The target is the NIF system FeS cluster assembly NifU C-terminal domain-containing protein from Armatimonadota.

Target sequence: MLDEVRDAMVEVQAYARSHGGRIELIGVDEKGNVSVRFRGTCRGCPLSEITLRNGIEQRLREWVPGVRSVIRRD

Starting nanobody, numbered sequentially along the chain: DVQLVESGGGVVQPGGSLRLSCVASGYDLSLGLTGWYRQAPGKEREKVAHISSTGTTYYADSAKGRFTISRDESKNTVYLQMNSLRPEDTAAYYCRAFDFFTGKSYWGQGTLVTVSS

The two are predicted to dock like this:
């Protein structure tokens, strides 16, 4: 699961960049929770991060069926 | 309309080689992830390999060292070169394109590979 998520990070970064952001992959646990750190998102616009997280989650769950959620970490 | 058409399947003896092709129309494969999957009768579909928009590749353990995925952007085509084929590789092989930007998957109808003596 981690390897598949890591390989998908190329596409995740392209998706994040189109929304003005950048993502760092922290890890994937055995339950399918993907921990990420958000960078370069719209300043003072937390909805941009929520929208980006939801979009990444939907796409990762579609590409890697074992993925359950994307969790923002600081 | 997006359409993926696989070709190149057939019957081959153990140890032989086949090259599968997946030609796309209505979608540029260089914009996202493209993968090869296979499903043997009575088994779950499994990923064999994928190639990213930048050319980074992934292989399942069952394919490593024997199969090679590649893309020809001028032909909007993704290939799976399968060498040292074994009876266990017998399956229907499917091409999948995933547009990470829109979140949509596209599947072909498959090409049959049979490895038998």
């Amino acid at each position: 699961m981690l390897d598949e998520v890591r390989d998908a990070m190329v596409e995740v970064q392209a998706y994040a960049r189109s929304h003005g952001g950048r993502i760092e992959l922290i890890g994937v646990d055995e339950k399918g929770n993907v921990s990420v750190r958000f960078r370069g998102t719209c300043r003072g616009c937390p909805l941009s991060e929520i929208t980006l997280r939801n979009g990444i989650e939907q796409r990762l769950r579609e590409w890697v069926p074992g993925v359950r959620s994307v969790i923002r970490r600081d | 309309d997006v359409q993926l058409v696989e070709s190149g399947g057939g019957v081959v003896q153990p140890g032989g080689s086949l090259r599968l092709s997946c030609v796309a129309s209505g979608y540029d494969l260089s914009l996202g992830l493209t993968g090869w999957y296979r499903q043997a009768p009575g088994k779950e579909r499994e990923k064999v390999a994928h190639i990213s928009s930048t050319g980074t590749t992934y292989y399942a353990d069952s394919a490593k060292g024997r199969f090679t995925i590649s893309r020809d952007e001028s032909k909007n085509t993704v290939y799976l070169q399968m060498n040292s084929l074994r009876p266990e590789d017998t399956a229907a092989y499917y091409c999948r394109a995933f547009d990470f930007f829109t979140g949509k998957s596209y599947w072909g109808q498959g090409t049959l590979v049979t490895v038998s003596s």

All the structures and binding effects here came from computation, and none was measured.

## Mutant 1: S53->F and F98->T

A note on S53->F in CDR2 with F98->T in CDR3: predicted binding fell sharply, and the starting design remained the baseline. S53 had hydrogen-bonded to the target's E11, while F98 had rested against target residues R59, E62 and W63. The mutant had no reliable pose. Losing either the hydroxyl or the aromatic surface could have been responsible.

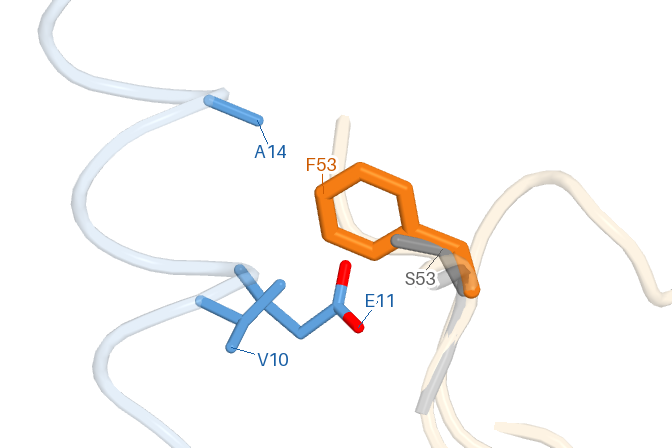
S53->F near target V10, E11 and A14, overlaid on the earlier pose, with the old side chain gray, the new one orange and target residues blue. Each close-up shows one of several predicted models, with close polar atoms joined by dashes; the text follows the consensus of the predictions, so the two can differ.

## Mutant 2: L33->A and T56->G

L33->A in CDR1 and T56->G in CDR2 were evaluated together, and the prediction was favorable, making this the new baseline. L33 had touched target E11 and W63, and alanine kept only W63. T56 had no consistent contact, and glycine just grazed target D7.

Elsewhere, the binder's K47 gained a hydrogen bond to the backbone of W63, and its F100 traded target V12, Y15 and L60 for W63. Smaller side chains may have let the binder settle around that tryptophan, though neither mutation could be credited alone.

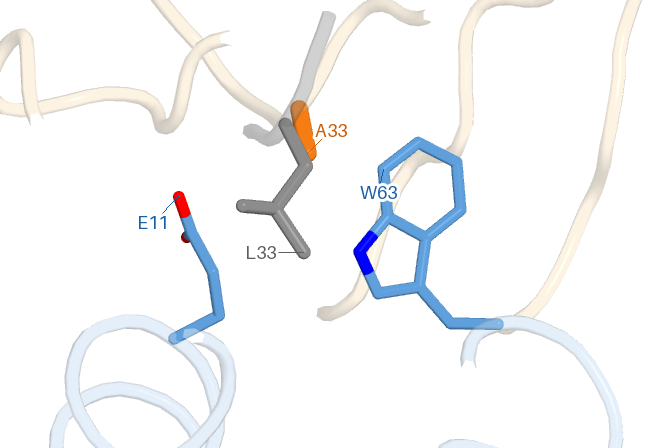
L33->A with target E11 and W63.

## Mutant 3: T54->V and T57->I

With T54->V and T57->I in CDR2, the binder would probably bind far less well, so the baseline stood. Valine lay against target V10 just as threonine had, and isoleucine lost only a faint touch on target D7. Both swaps removed a hydroxyl, but the contacts did not explain so large a drop.

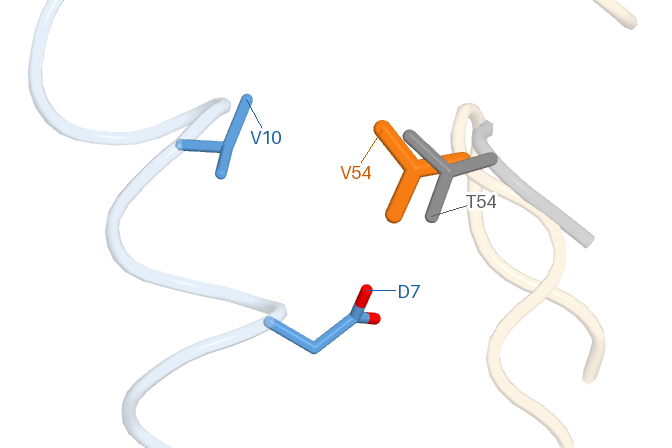
T54->V near target D7 and V10, with the old binder overlaid on the new pose.

## Mutant 4: F101->P

In the model, F101->P in CDR3 made the nanobody bind much worse, and it was dropped. F101 had leaned on the target helix around S18 and made a backbone hydrogen bond to target R59. With proline, no dependable pose emerged. Proline lacks a backbone NH and restricts a loop's shape, so it may have disrupted that bond as well as the packing.

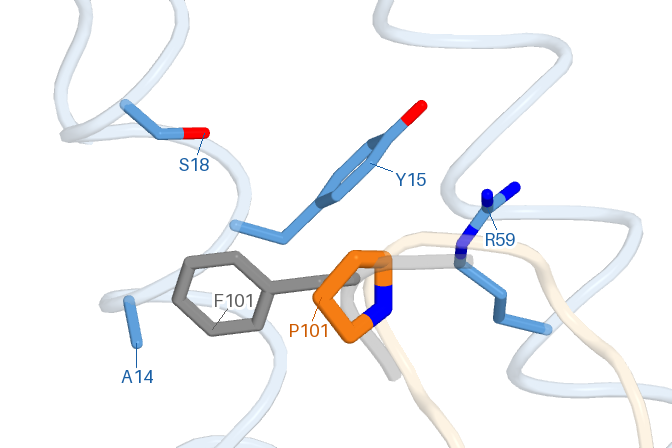
F101->P with target A14, Y15, S18 and R59.

## Mutant 5: S53->N and F100->H

S53->N in CDR2 with F100->H in CDR3 was a large predicted regression from the baseline, which was kept. S53 had bonded to target E11, and F100 had nestled among target E11, R59 and W63, with a backbone hydrogen bond to R59. The mutant could not be placed with confidence. Histidine may have been too polar for that spot, or asparagine too long to stand in for serine.

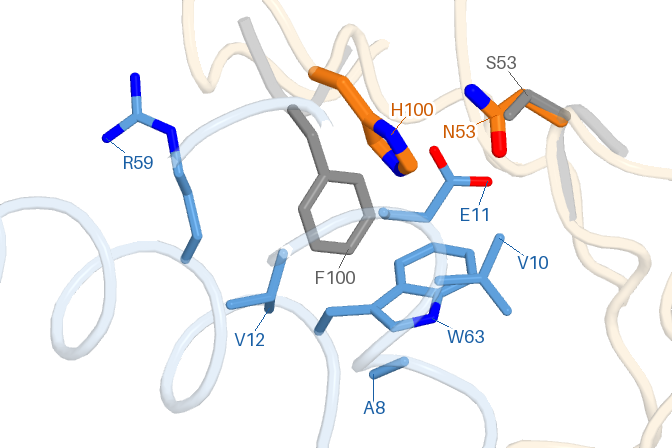
F100->H and S53->N, overlaid on the earlier pose, with target A8, V10, E11, V12, R59 and W63.

## Mutant 6: G103->Y

For G103->Y in CDR3, predicted binding went up, and the mutant became the baseline. Glycine had only brushed target Q58 and R59. Tyrosine lay across both, reached target E62 and hydrogen-bonded to it. Those long polar side chains have carbon stems that an aromatic ring can cover, which probably accounted for the gain.

The binder's H50 also gained a hydrogen bond to target W63, its S53 packed against E11 and its Y58 reached target P65. Its R96 gave up a bond to the E62 backbone.

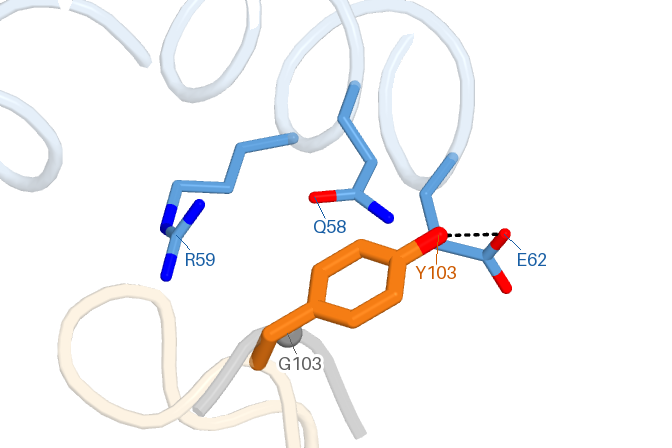
G103->Y with target Q58, R59 and E62.

## Mutant 7: G56->T and F98->L

When G56->T in CDR2 and F98->L in CDR3 were evaluated, the computed verdict was strongly unfavorable, and neither was kept. G56 had skimmed target D7, while F98 had covered R59, E62 and W63. No convincing pose remained. Since the starting design had found a pose with T56, suspicion fell more on leucine, which is hydrophobic but lacks a flat aromatic face.

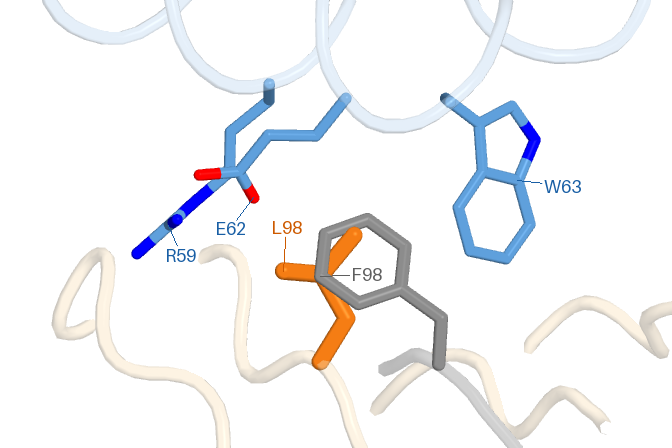
F98->L with target R59, E62 and W63.

## Mutant 8: H50->V and T102->Y

If H50->V in CDR2 and T102->Y in CDR3 were made, binding would probably be badly compromised, so the baseline held. H50 had both packed against target W63 and hydrogen-bonded to it, whereas T102 had hardly touched target R59. The mutant's placement was uncertain. Valine could not supply the histidine's hydrogen bond, although a bulky tyrosine might also have upset CDR3.

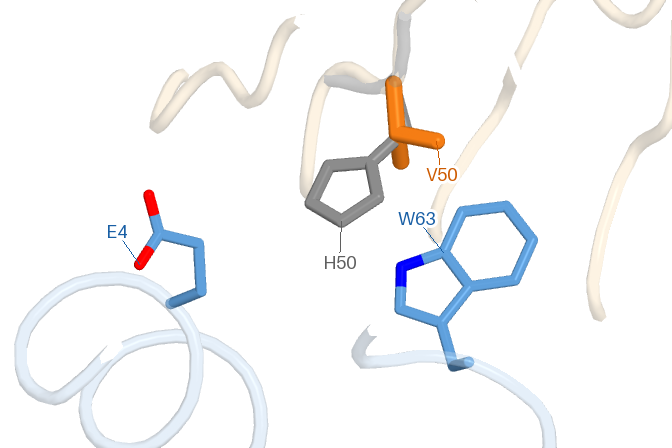
H50->V near target E4 and W63, overlaid on the earlier pose.

## Mutant 9: G56->R and Y58->L

G56->R and Y58->L, both in CDR2, were predicted to make the nanobody bind far worse and were set aside. G56 had sat at the edge of target D7, and Y58 had packed against target E4 and P65. Arginine might in principle pair with D7, but the model found no trustworthy pose. Its bulk or the loss of the tyrosine ring could have been the cause.

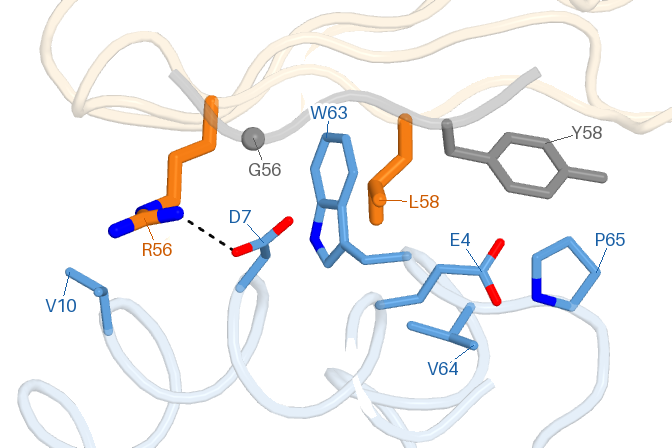
Y58->L and G56->R with target E4, D7, V10, W63, V64 and P65.

## Mutant 10: S52->N and F101->I

S52->N in CDR2 with F101->I in CDR3 was a predicted improvement on the baseline and replaced it. S52 had only grazed target D7 and E11. The longer asparagine hydrogen-bonded to the D7 backbone and packed against target V10. Isoleucine let go of target S18 but kept phenylalanine's contacts with A14 and Y15 and its backbone bond to R59.

The binder's S53 stopped packing against E11, and its F100 lost target A8. The new hydrogen bond was a plausible source of the gain, but the two mutations were not separated.

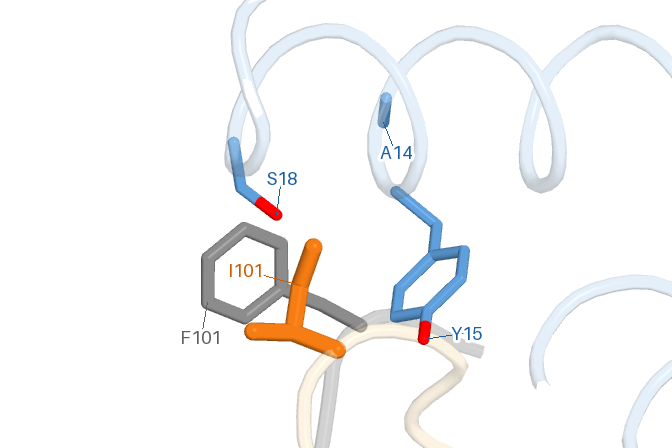
F101->I with target A14, Y15 and S18.

## Mutant 11: T54->V

With T54->V alone, predicted binding stayed about the same, and the baseline kept its threonine. Both residues, which are similar in shape, rested on target V10, and the binder's H50 picked up a contact with target D7. The hydroxyl therefore seemed dispensable. That pointed to T57->I as the likelier problem in mutant 3, although the baseline had changed since then.

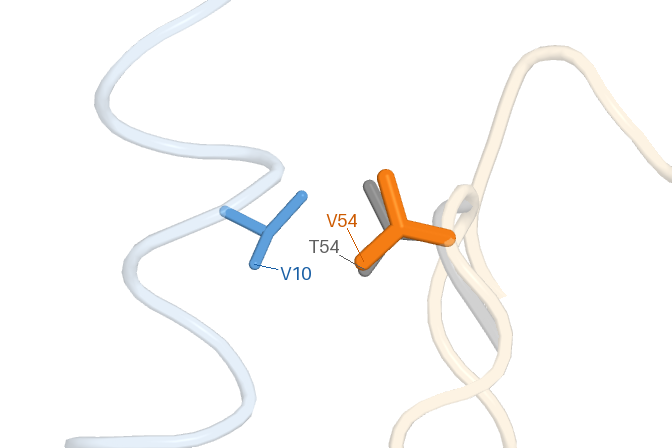
T54->V with target V10.

## Mutant 12: S53->T and S105->N

The computed call on S53->T in CDR2 with S105->N in CDR3 was unfavorable, and the baseline stayed. Threonine preserved serine's hydrogen bonds to target E11 and added packing there. Asparagine turned a faint touch on target E62 into packing and a hydrogen bond, and the binder's R96 regained its bond to the E62 backbone. The contacts looked richer and did not account for the decline.

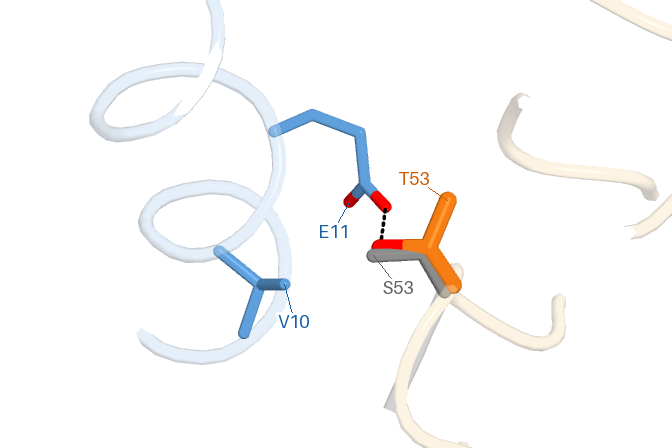
S53->T with target V10 and E11.

## Mutant 13: S53->T and Y58->V

Pairing S53->T with Y58->V in CDR2 would probably weaken binding, so neither went forward. Threonine again held on to target E11. Valine kept tyrosine's contact with target E4 and added D7, but the binder's H50 lost its hydrogen bond to target W63. That loss may have mattered. So may threonine's extra methyl group, which this mutant shared with the previous one.

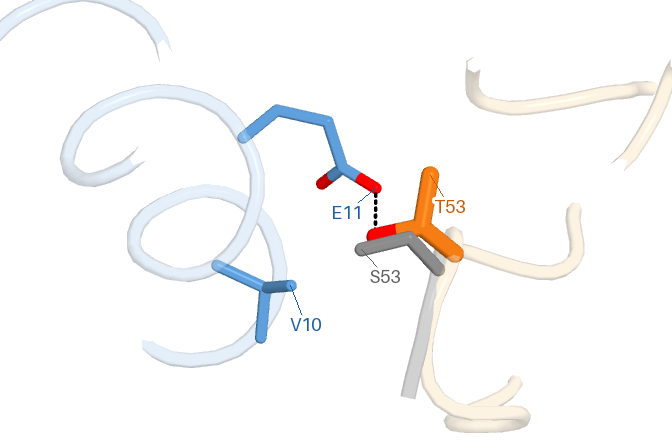
S53->T in this mutant, with target V10 and E11.

## Mutant 14: S53->G

By prediction, S53->G made the nanobody bind much worse, and serine was retained. Its hydrogen bonds to target E11 gave way to a model with no reliable pose. As a lone mutation, this showed how much depended on that serine. Glycine removes the hydroxyl and loosens the backbone, and the hydroxyl's importance fit the earlier mutants, since only those with threonine here had kept a pose.

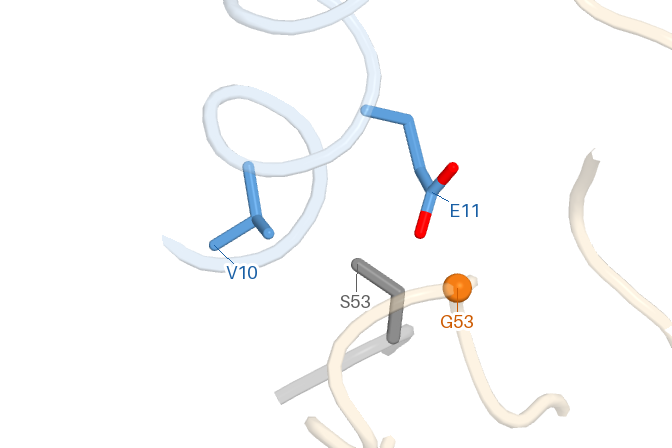
S53->G with target V10 and E11.

## Mutant 15: I101->F and Y103->G

I101->F with Y103->G, restoring the original CDR3, was a steep predicted step down from the baseline and was discarded. Phenylalanine kept target A14 and the backbone bond to R59 but exchanged Y15 for S18. Glycine gave up tyrosine's coverage of target Q58, R59 and E62, leaving a faint touch on R59.

The binder's H50 lost its bond to target W63. New hydrogen bonds from its R96 and S105 to E62, and packing of its K47 against target E4, apparently did not compensate. Given mutant 6, losing the tyrosine was probably part of the cost.

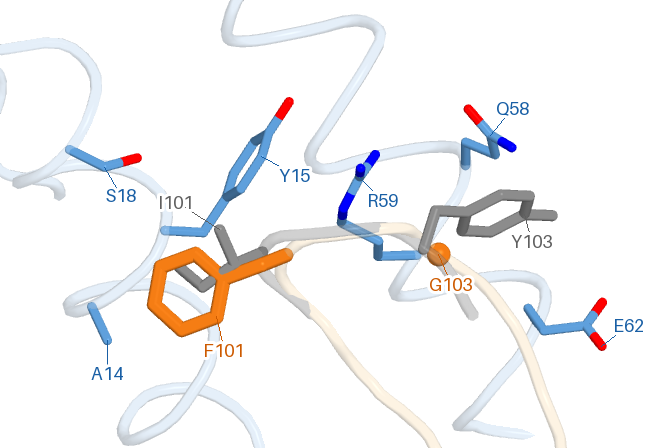
I101->F and Y103->G with target A14, Y15, S18, Q58, R59 and E62.

## Mutant 16: Y58->V and S105->N

For Y58->V in CDR2 with S105->N in CDR3, computed binding dropped a long way, leaving the baseline in place. Y58 had rested on target E4, and S105 had scarcely reached target E62. Each mutation had allowed a pose alongside S53->T, yet together they gave no credible one. The old contacts did not show why.

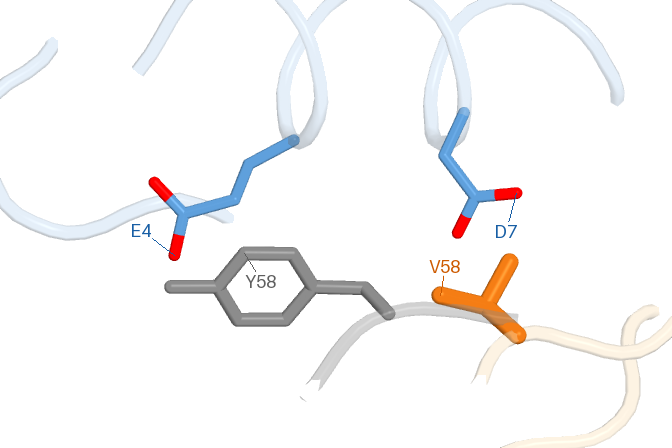
Y58->V with target E4 and D7.

## Mutant 17: I101->K and Y103->W

I101->K and Y103->W in CDR3 drew a very unfavorable prediction and were not adopted. I101 had packed against target A14 and Y15, and Y103 against Q58, R59 and E62. The mutant had no settled pose. Lysine may have put an unwelcome charge on a hydrophobic patch near R59, while tryptophan may have been too large for tyrosine's place.

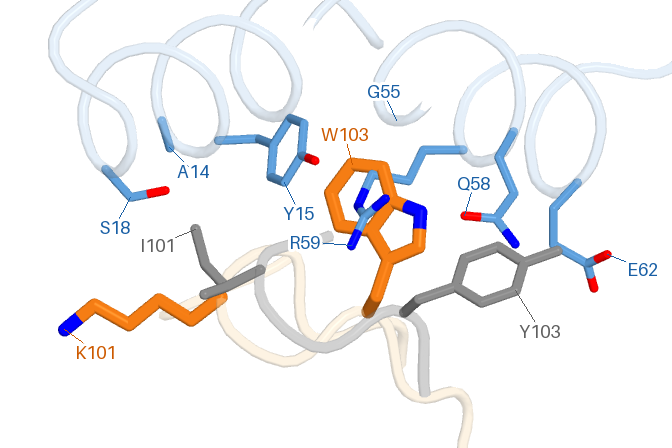
Y103->W and I101->K, overlaid on the earlier pose, with target A14, Y15, S18, G55, Q58, R59 and E62.

## Mutant 18: G35->L and I101->W

If G35->L in CDR1 and I101->W in CDR3 were introduced, binding would be expected to suffer greatly, so the baseline was unchanged. G35 had lain just within reach of target W63, and I101 had sat against A14 and Y15. The model could not place this mutant reliably. Both mutations added bulk, so crowding at either site was plausible.

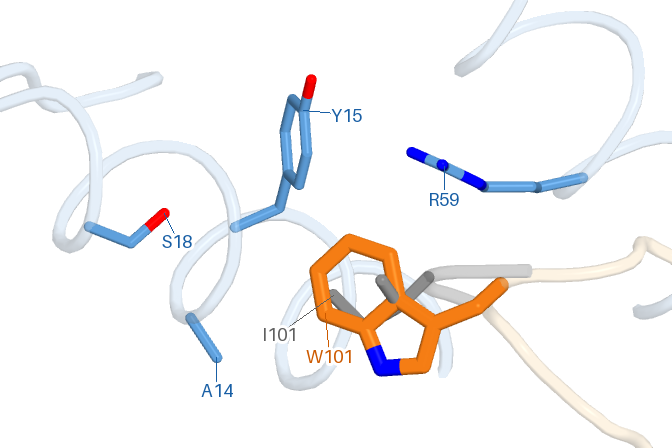
I101->W with target A14, Y15, S18 and R59.

## The design and its target

The best design was mutant 10, carrying L33->A, S52->N, T56->G, F101->I and G103->Y. It had a confidently modelled interface and was predicted to bind far better than the starting nanobody.

Final sequence: DVQLVESGGGVVQPGGSLRLSCVASGYDLSLGATGWYRQAPGKEREKVAHINSTGGTYYADSAKGRFTISRDESKNTVYLQMNSLRPEDTAAYYCRAFDFITYKSYWGQGTLVTVSS

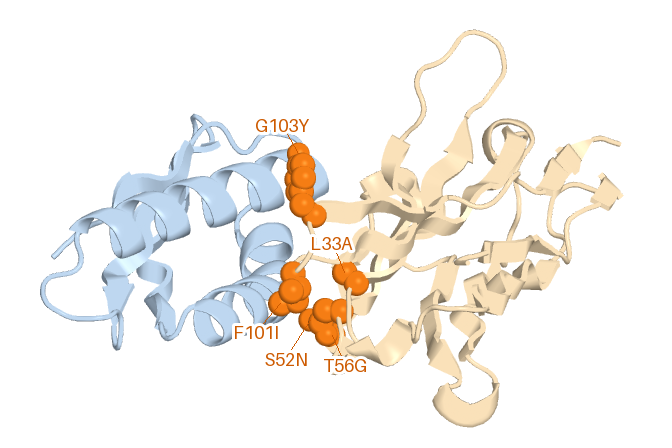
The final complex, with the target pale blue, the binder pale orange and the side chains that differ from the start as orange spheres.

The predictions favored a binder that gripped two helical stretches of the target. Along the stretch from Q58 to W63, they favored aromatic rings at binder positions 98, 100 and 103, with Y103 the one addition shown to help on its own. Around target W63 sat the binder's small A33 and G35 and its hydrogen-bonding H50. The binder's R96 formed a salt bridge with target E62, and its backbone at 100 and 101 bonded to target R59.

Along the stretch from E4 to Y15, the preference was for serine at binder position 53, bonding to target E11, and a hydrophobic residue such as isoleucine at 101, against A14 and Y15. The binder's N52 bonded to the D7 backbone, either threonine or valine at 54 covered target V10, and K47 and Y58 met target E4 with a salt bridge and an aromatic ring.

The clearest things to avoid were glycine at binder position 53 and proline at 101. Paired mutations also argued, less firmly, against any other replacement of S53, against swapping out H50, Y58, F98 or F100, and against extra bulk near target W63 or lysine or tryptophan at 101. Added contacts alone did not guarantee better predicted binding.